# Side-chain swaps in a nanobody against BTAF1

The target was human TATA-binding protein-associated factor 172 (BTAF1).

Target sequence: AFLNKYKLHGILCDDMGLGKTLQSICILAGDHCHRAQEYARSKLAECMPLPSLVVCPPTLTGHWVDEVGKFCSREYLNPLHYTGPPTERIRLQHQVKRHNLIVASYDVVRNDIDFFRNIKFNYCILDEGHVIKNGKTKLSKAVKQLTANYRIILSGTPIQNNVLELWSLFDFLMPG

Starting nanobody, numbered sequentially rather than by an antibody scheme: EVQLVESGGGLVKPGGSLRLSCAASGFTFSDYNAAWFRQAPGKEREFVSAIWSGGDTTYADSVKGRFTISRDNAKNSLYLQMNSLRAEDTAVYYCATGSYLYPWQEGVESFDYWGQGTLVTVSS

This is the structural model for those sequences.
Amino acid sequence: AFLNKYKLHGILCDDMGLGKTLQSICILAGDHCHRAQEYARSKLAECMPLPSLVVCPPTLTGHWVDEVGKFCSREYLNPLHYTGPPTERIRLQHQVKRHNLIVASYDVVRNDIDFFRNIKFNYCILDEGHVIKNGKTKLSKAVKQLTANYRIILSGTPIQNNVLELWSLFDFLMPG
Amino acid sequence: EVQLVESGGGLVKPGGSLRLSCAASGFTFSDYNAAWFRQAPGKEREFVSAIWSGGDTTYADSVKGRFTISRDNAKNSLYLQMNSLRAEDTAVYYCATGSYLYPWQEGVESFDYWGQGTLVTVSS
């Protein structure tokens, strides 16, 4: 069963680098489609469309946008590449309503956390999520302010370090 | 289905206080942006106050310091405490909500669902 079917949170590890991005895109597209169909049928608020967020290193934001476009029609996932200097990002904030997916870097999310913390997300995906393993950094504290129905960490590296590192990742996965 | 029902309006003297309530059903206010708007006779509907999904609040300049927006998650209700009321506060007050809204967007077009309104009259 999909993680979203049971409202699960999790860590996706892919030792061979095969398809973490594609798996995430499939999860997002599938759940977005299902929620939109249920909302159209029922008008229930728990099915109301919500955007998703991908947070990744700055060198990967373009890759995420390209991969979504490569594997999904914009009818299913319509990404906003949230990047650039502060004035451009303010302009992009006005466009969020027209998109169901935001792709942003960790530093940009930290810098603009007041904007992001005030959006309820469907999925919040942290690509290369080991960057929040130190729970005391400004980055980790900012990312933990995000709210979402589902939270996913993508990592090519197994999580095997000290208990504080595990607790920081677990704290993100289990908010509150 | 999303429903918003305002209550608490009435007649009050200048300088008095009134507390408006908005009961929500079909969704949870704390997950979405919620706002109060008002419309005086012959005027366009104008923004009064909002509580954004992350908990931050904003106010129109004309009501700052006199009005306080809040919510009660247990009752799924939105409130507007109005103090030091003035004649120019006379209006029909509307509760509104939406999703996907850019934070700090305070125009009527930024909210998807509206209540029927409750009348506040400030008069001697």

All structures and effects on binding were computed, and none was tested by experiment.

## 1. Positions 55 and 101

At first pass, swapping binder glycine 55 to asparagine and leucine 101 to glutamate seemed binding-neutral in the prediction. Neither the starting nanobody nor this variant could be placed reliably on the target. The swaps added an amide to the second binding loop (CDR2) and a negative charge to the third (CDR3), but there were no trustworthy contacts to compare. The starting design was kept.

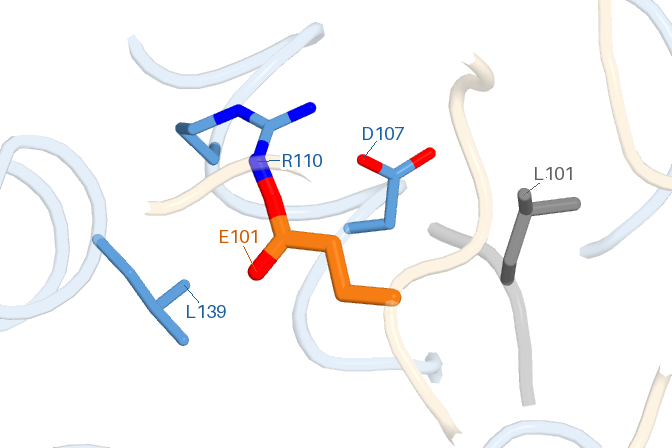
Binder leucine 101 to glutamate near target Asp107, Arg110 and Leu139, with the old binder laid onto the new pose, the old side chain gray, the new one orange and target residues blue. These views use one predicted model apiece and draw its polar contacts as dashes; the text goes by what most predictions agree on, which may be fewer bonds.

## 2. Positions 33, 53 and 110

Swapping binder asparagine 33 to alanine, serine 53 to glutamine and serine 110 to alanine probably left predicted binding just as poor. The variant lost polar groups in CDR1 and CDR3 and gained a longer one in CDR2. It still had no convincing pose and was dropped.

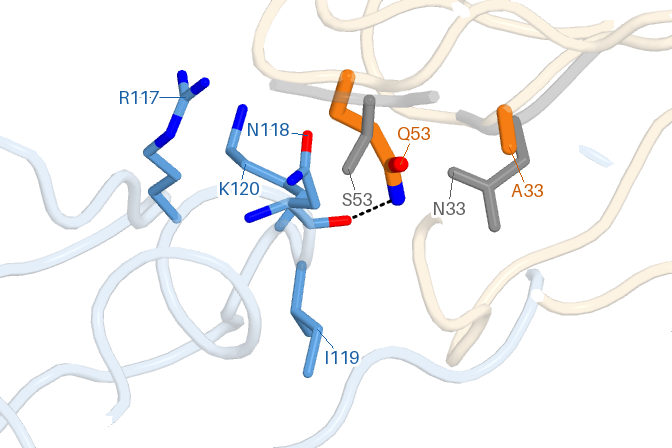
Binder serine 53 to glutamine and asparagine 33 to alanine, with target Arg117, Asn118, Ile119 and Lys120.

## 3. Positions 33, 109 and 110

There was reason to expect that binder asparagine 33 to threonine, glutamate 109 to aspartate and serine 110 to alanine made binding neither stronger nor weaker. These modest swaps preserved the charge and left the binder's placement unresolved. None was carried forward.

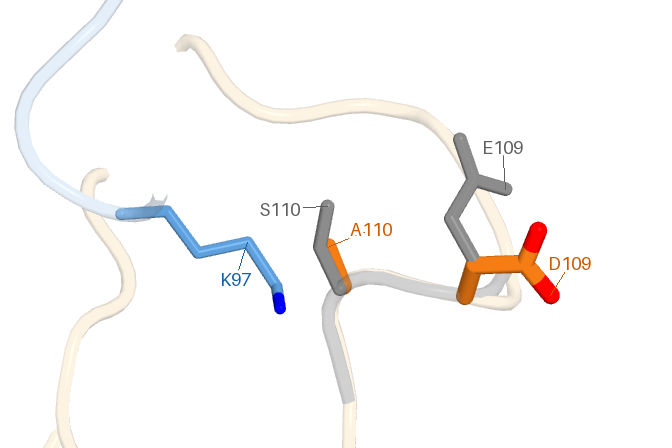
Binder glutamate 109 to aspartate and serine 110 to alanine near target Lys97, with the old binder laid onto the new pose.

## 4. Positions 53, 56 and 113

Binder serine 53 to asparagine, aspartate 56 to tyrosine and tyrosine 113 to isoleucine, placed in the best design so far, seemed inconsequential for predicted binding. CDR2 traded a charge for an aromatic ring and CDR3 lost a ring, but no dependable interface emerged. The starting design stayed.

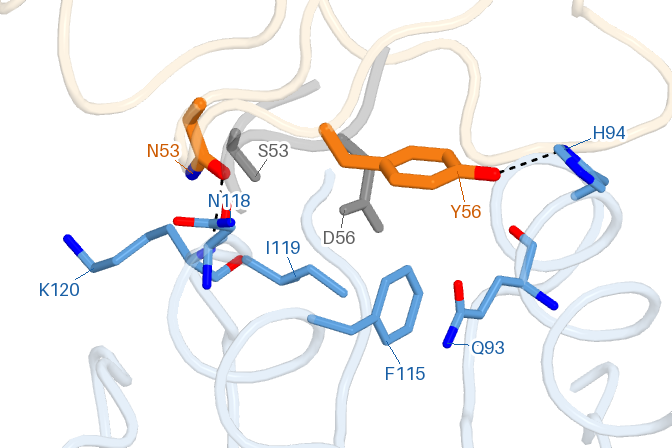
Binder aspartate 56 to tyrosine and serine 53 to asparagine near target His94, Phe115 and Asn118, with the old binder overlaid on the new pose.

## 5. Positions 33, 101 and 110

The binder was altered by swapping asparagine 33 to alanine, leucine 101 to phenylalanine and serine 110 to alanine. Its predicted grip stayed as poor as before. The loops became less polar, but the pose remained too uncertain to interpret. Despite the tie, this variant became the best design so far, and all three swaps were carried forward.

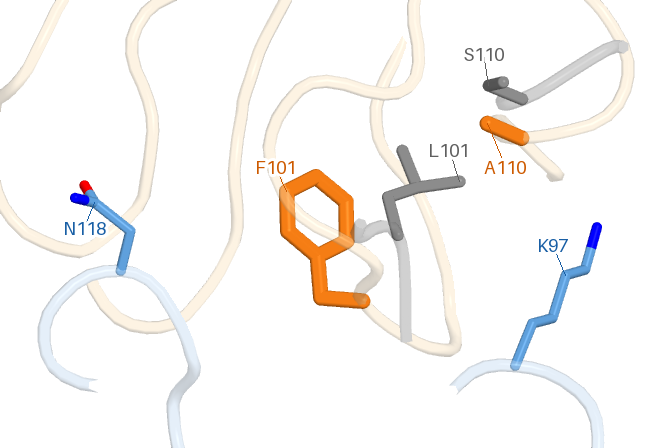
Binder leucine 101 to phenylalanine and serine 110 to alanine, with target Lys97 and Asn118.

## 6. Positions 53, 99 and 101

For this binder, serine 53 to histidine, serine 99 to tyrosine and phenylalanine 101 to leucine were together predicted to be binding-neutral. Rings replaced two small side chains while position 101 lost its ring, and the binder again found no settled position. The set was dropped, although a combined result says little about each member.

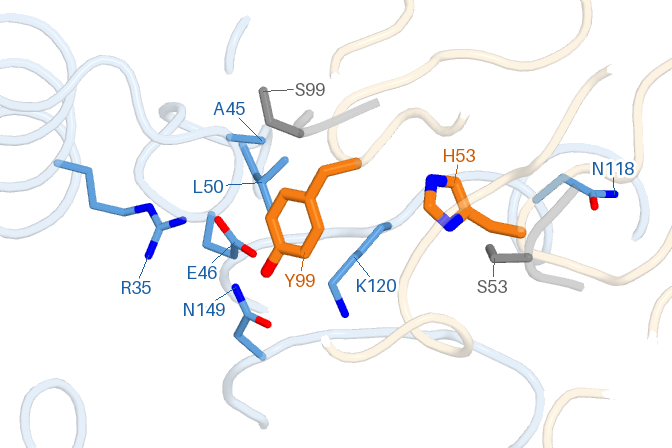
Binder serine 99 to tyrosine and serine 53 to histidine near target Leu50, Asn118 and Lys120, with the old binder laid onto the new pose.

## 7. Position 53

At first pass, binder serine 53 to histidine on its own seemed to help predicted binding greatly. Where there had been no reliable pose, His53 now lay against target Asn118, Ile119 and Lys120. Its backbone hydrogen-bonded to the backbone of Asn118, and it also formed a hydrogen bond to target Thr147.

Histidine offers a flat surface for packing and ring nitrogens for hydrogen bonding, a combination that plausibly suited this partly polar site. The same swap had brought no gain in variant 6, which suggests that binder Tyr99, Leu101 or both had masked it. His53 was carried forward.

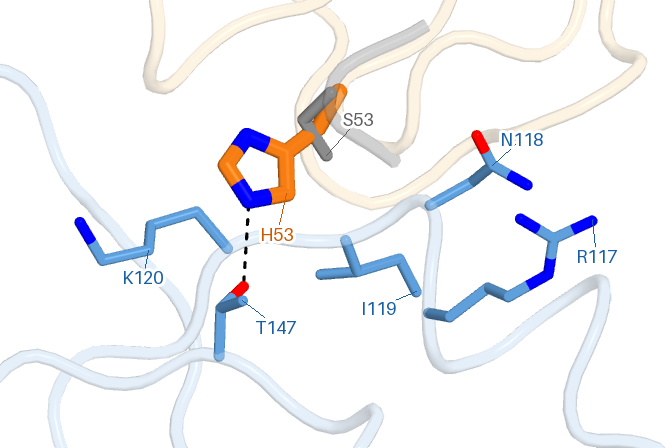
Binder serine 53 to histidine, with target Asn118, Ile119, Lys120 and Thr147.

## 8. Positions 53 and 101

Swapping histidine 53 to methionine and phenylalanine 101 to leucine probably left the binder holding the target far less tightly, as modeled. Met53 still rested against target Asn118, Ile119, Lys120 and Thr147, but the hydrogen bonds made by His53 were gone. Binder Phe101 had leaned on target Lys97, whereas Leu101 had no consistent partner.

Elsewhere, binder Gln105 lost its hold on target His94, while binder Tyr102 gained contacts with target Pro51, His99 and Ile119. Packing alone may have been insufficient at position 53, but the two swaps could not be separated. Both were dropped.

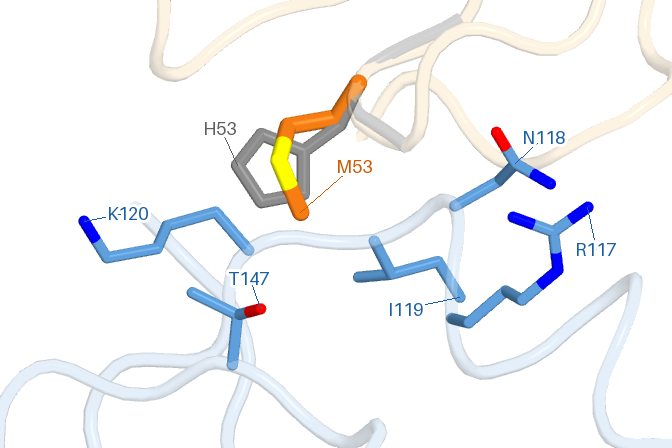
Binder histidine 53 to methionine, with target Asn118, Ile119, Lys120 and Thr147.

## 9. Positions 53 and 101

There was reason to expect that binder histidine 53 to arginine, with phenylalanine 101 to leucine, made binding much weaker. The pose itself became unreliable, so the earlier contacts around target Asn118, Thr147 and Lys97 could no longer be assigned. A long, positive arginine may have fitted poorly beside target Lys120, although Leu101 again clouded the comparison. Neither swap was kept.

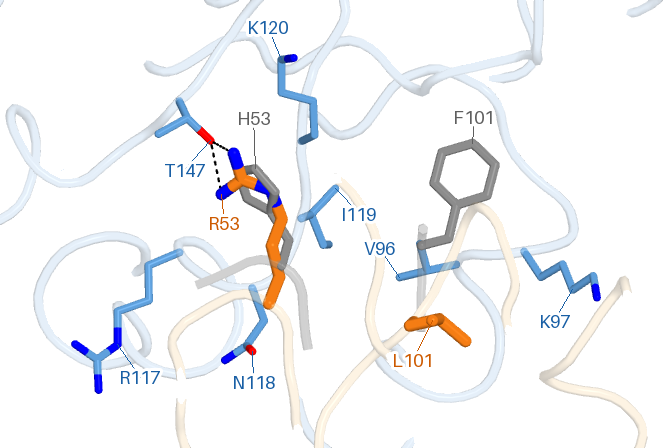
Binder histidine 53 to arginine and phenylalanine 101 to leucine, with target Lys97, Asn118, Lys120 and Thr147.

## 10. Positions 34 and 101

Binder alanine 34 to methionine and phenylalanine 101 to isoleucine, placed in the best design so far, seemed favorable to predicted binding. Position 34 made no lasting target contact before or after, and Ile101 only grazed target Lys97, against which Phe101 had packed.

The new contacts appeared next door. Binder Tyr102 settled against target Pro51 and Ile102 and hydrogen-bonded to the backbone of target His99, while binder Gln105 lost its hydrogen bond to target His94. The benefit may therefore have been indirect, through the way CDR3 sat on the target. Both swaps were carried forward.

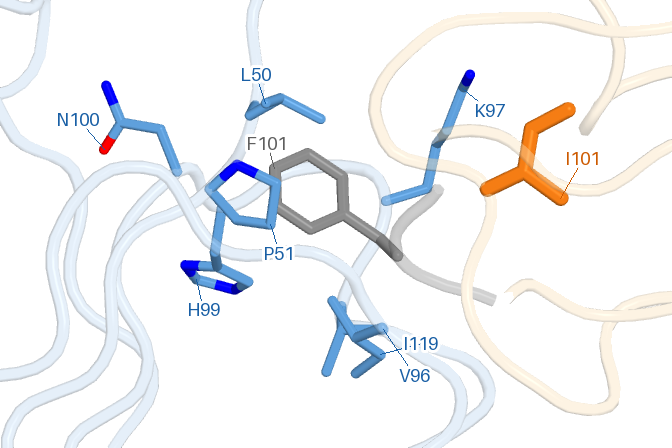
Binder phenylalanine 101 to isoleucine, with target Pro51, Val96, Lys97 and His99.

## 11. Positions 34, 108 and 111

The binder was altered by swapping methionine 34 to alanine, valine 108 to leucine and phenylalanine 111 to tyrosine. Its modeled grip stayed about the same. None of these positions steadily touched the target in either design. The harmless return to Ala34 hinted that Ile101 had mattered more in variant 10, though the accompanying swaps left room for doubt. The best design so far was retained, with Met34.

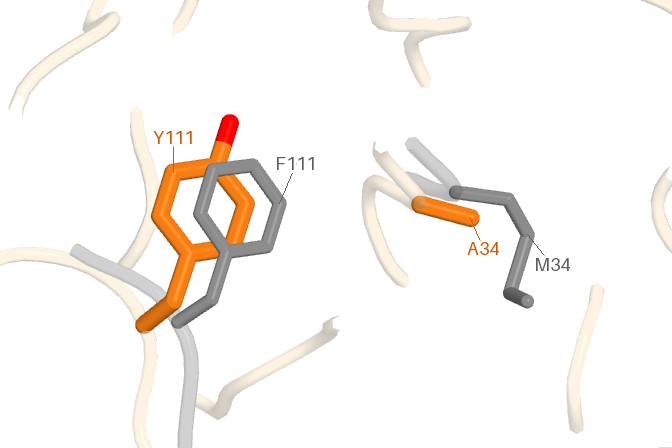
Binder phenylalanine 111 to tyrosine and methionine 34 to alanine, with no target residue close enough to draw.

## 12. Positions 33, 34 and 101

For this binder, alanine 33 to tyrosine, methionine 34 to alanine and isoleucine 101 to valine were predicted to hinder binding severely. Positions 33 and 34 had no steady target partner in either form, and Val101 lost only a glancing touch on target Lys97. These direct contacts did not explain so large a drop.

The wider interface shifted, however. Binder Gly26 and Phe27 reached target Ala45, and binder Trp104 hydrogen-bonded to target Gln93. Meanwhile, binder Pro103 came off target Asn118, and binder Asp56 moved away from target Asp114. The bulky Tyr33 may have displaced neighboring loops, but it was not tested alone. The variant was dropped.

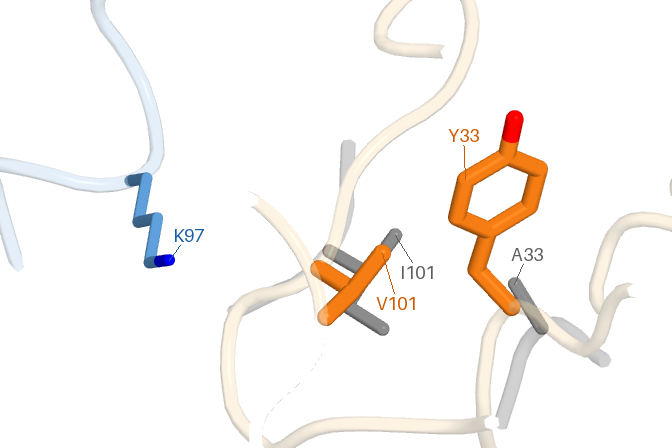
Binder isoleucine 101 to valine and alanine 33 to tyrosine, with target Lys97.

## 13. Positions 56 and 104

At first pass, binder aspartate 56 to tryptophan and tryptophan 104 to asparagine seemed to help predicted binding. Asp56 had formed a salt bridge with target Arg117 and a side-chain hydrogen bond to target Asn118, but it also sat near the like charge of target Asp114. Trp56 gave up all of these while keeping the backbone hydrogen bond and packing with Asn118.

In CDR3, Trp104 had rested on target Asp114. The smaller Asn104 instead hydrogen-bonded to target Gln93 and lay against His94, and binder Ala110 gained contact with target Val96. Relief of charge repulsion, a better polar match at position 104, or both could have outweighed the lost salt bridge. Both swaps were carried forward.

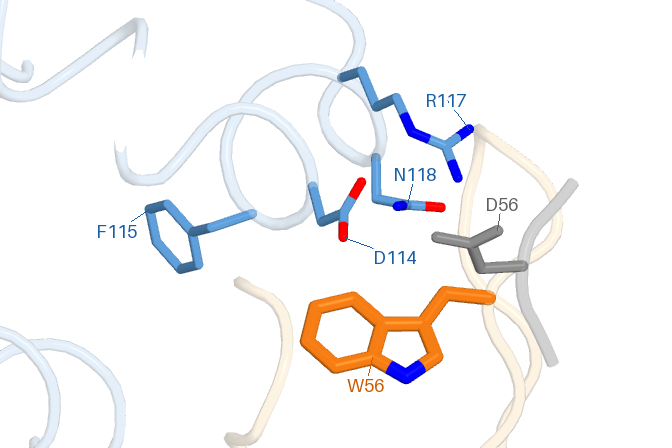
Binder aspartate 56 to tryptophan, with target Asp114, Phe115, Arg117 and Asn118.

## 14. Positions 32 and 99

Swapping tyrosine 32 to valine and serine 99 to leucine probably left the binder far less tightly bound, according to the prediction. Tyr32 had hydrogen-bonded to the backbone of target Met48 and Pro49 and packed against Met48 and Leu50, whereas Val32 only touched Met48. Ser99 had also hydrogen-bonded to the Pro49 backbone, and Leu99 merely packed against Met48 and Pro49.

Binder Gln105 also lost contacts with target Gln95 and Val96, and binder Val2 left target Met48. New contacts from binder Thr28, Asp31 and Trp56 did not compensate. The backbone of this target loop probably needed polar partners, which valine and leucine side chains cannot supply. Neither swap was kept.

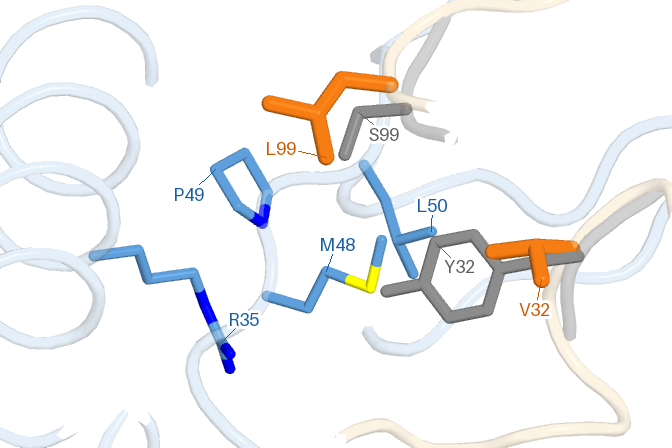
Binder tyrosine 32 to valine and serine 99 to leucine, with target Arg35, Met48, Pro49 and Leu50.

## 15. Positions 53, 100 and 109

There was reason to expect that binder histidine 53 to tyrosine, tyrosine 100 to serine and glutamate 109 to phenylalanine made binding far weaker. No credible pose remained. His53 had engaged the site around target Asn118 and Thr147, Tyr100 had spanned target Pro49 through Pro51 and Arg98 through Asn100, and Glu109 had touched target Val96.

Serine could hardly cover the same surface as Tyr100, and tyrosine may have been too large at position 53, but any of the swaps could have contributed. All were dropped.

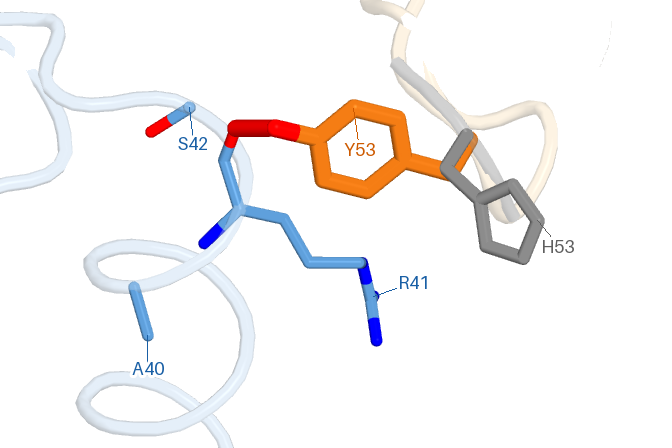
Binder histidine 53 to tyrosine near target Ala40, Arg41 and Ser42, with the old binder laid onto the new pose.

## What the predictions favored

Variant 13 was the best design overall, with a confidently modeled interface and far better predicted binding than the start. It differed from the starting nanobody in carrying Ala33, Met34, His53, Trp56, Ile101, Asn104 and Ala110.

Final sequence: EVQLVESGGGLVKPGGSLRLSCAASGFTFSDYAMAWFRQAPGKEREFVSAIWHGGWTTYADSVKGRFTISRDNAKNSLYLQMNSLRAEDTAVYYCATGSYIYPNQEGVEAFDYWGQGTLVTVSS

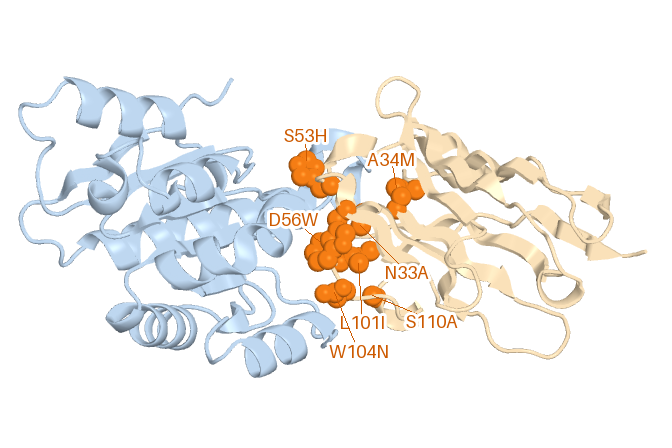
The final complex, with the target pale blue, the binder pale orange and side chains that differ from the start as orange spheres.

In CDR2, the predictions favored histidine at binder position 53, the only swap whose benefit was isolated. It combined packing along target Asn118 through Lys120 with a hydrogen bond to Thr147, while the binder backbone from positions 53 to 56 held Asn118. An uncharged tryptophan at position 56 was favored together with a small, polar asparagine at position 104, facing target Gln93 and His94.

Along target Met48 through Pro51, the favored binder offered hydroxyl groups from Tyr32 and Ser99 to the backbone, and broad aromatic surfaces from Tyr100 and Tyr102. Binder Ile101 seemed to serve its neighbors more than the target. Salt bridges from binder Asp31 to target Lys120 and from binder Asp112 to target Arg98 added to the interface, though neither was probed.

The predictions disfavored combinations that replaced binder His53, stripped the hydroxyls from positions 32 and 99, shrank Tyr100 or put a bulky ring at position 33. Each warning came from grouped swaps, but together they suggested that extra hydrophobic bulk was a poor substitute for well-placed hydrogen bonds on this target.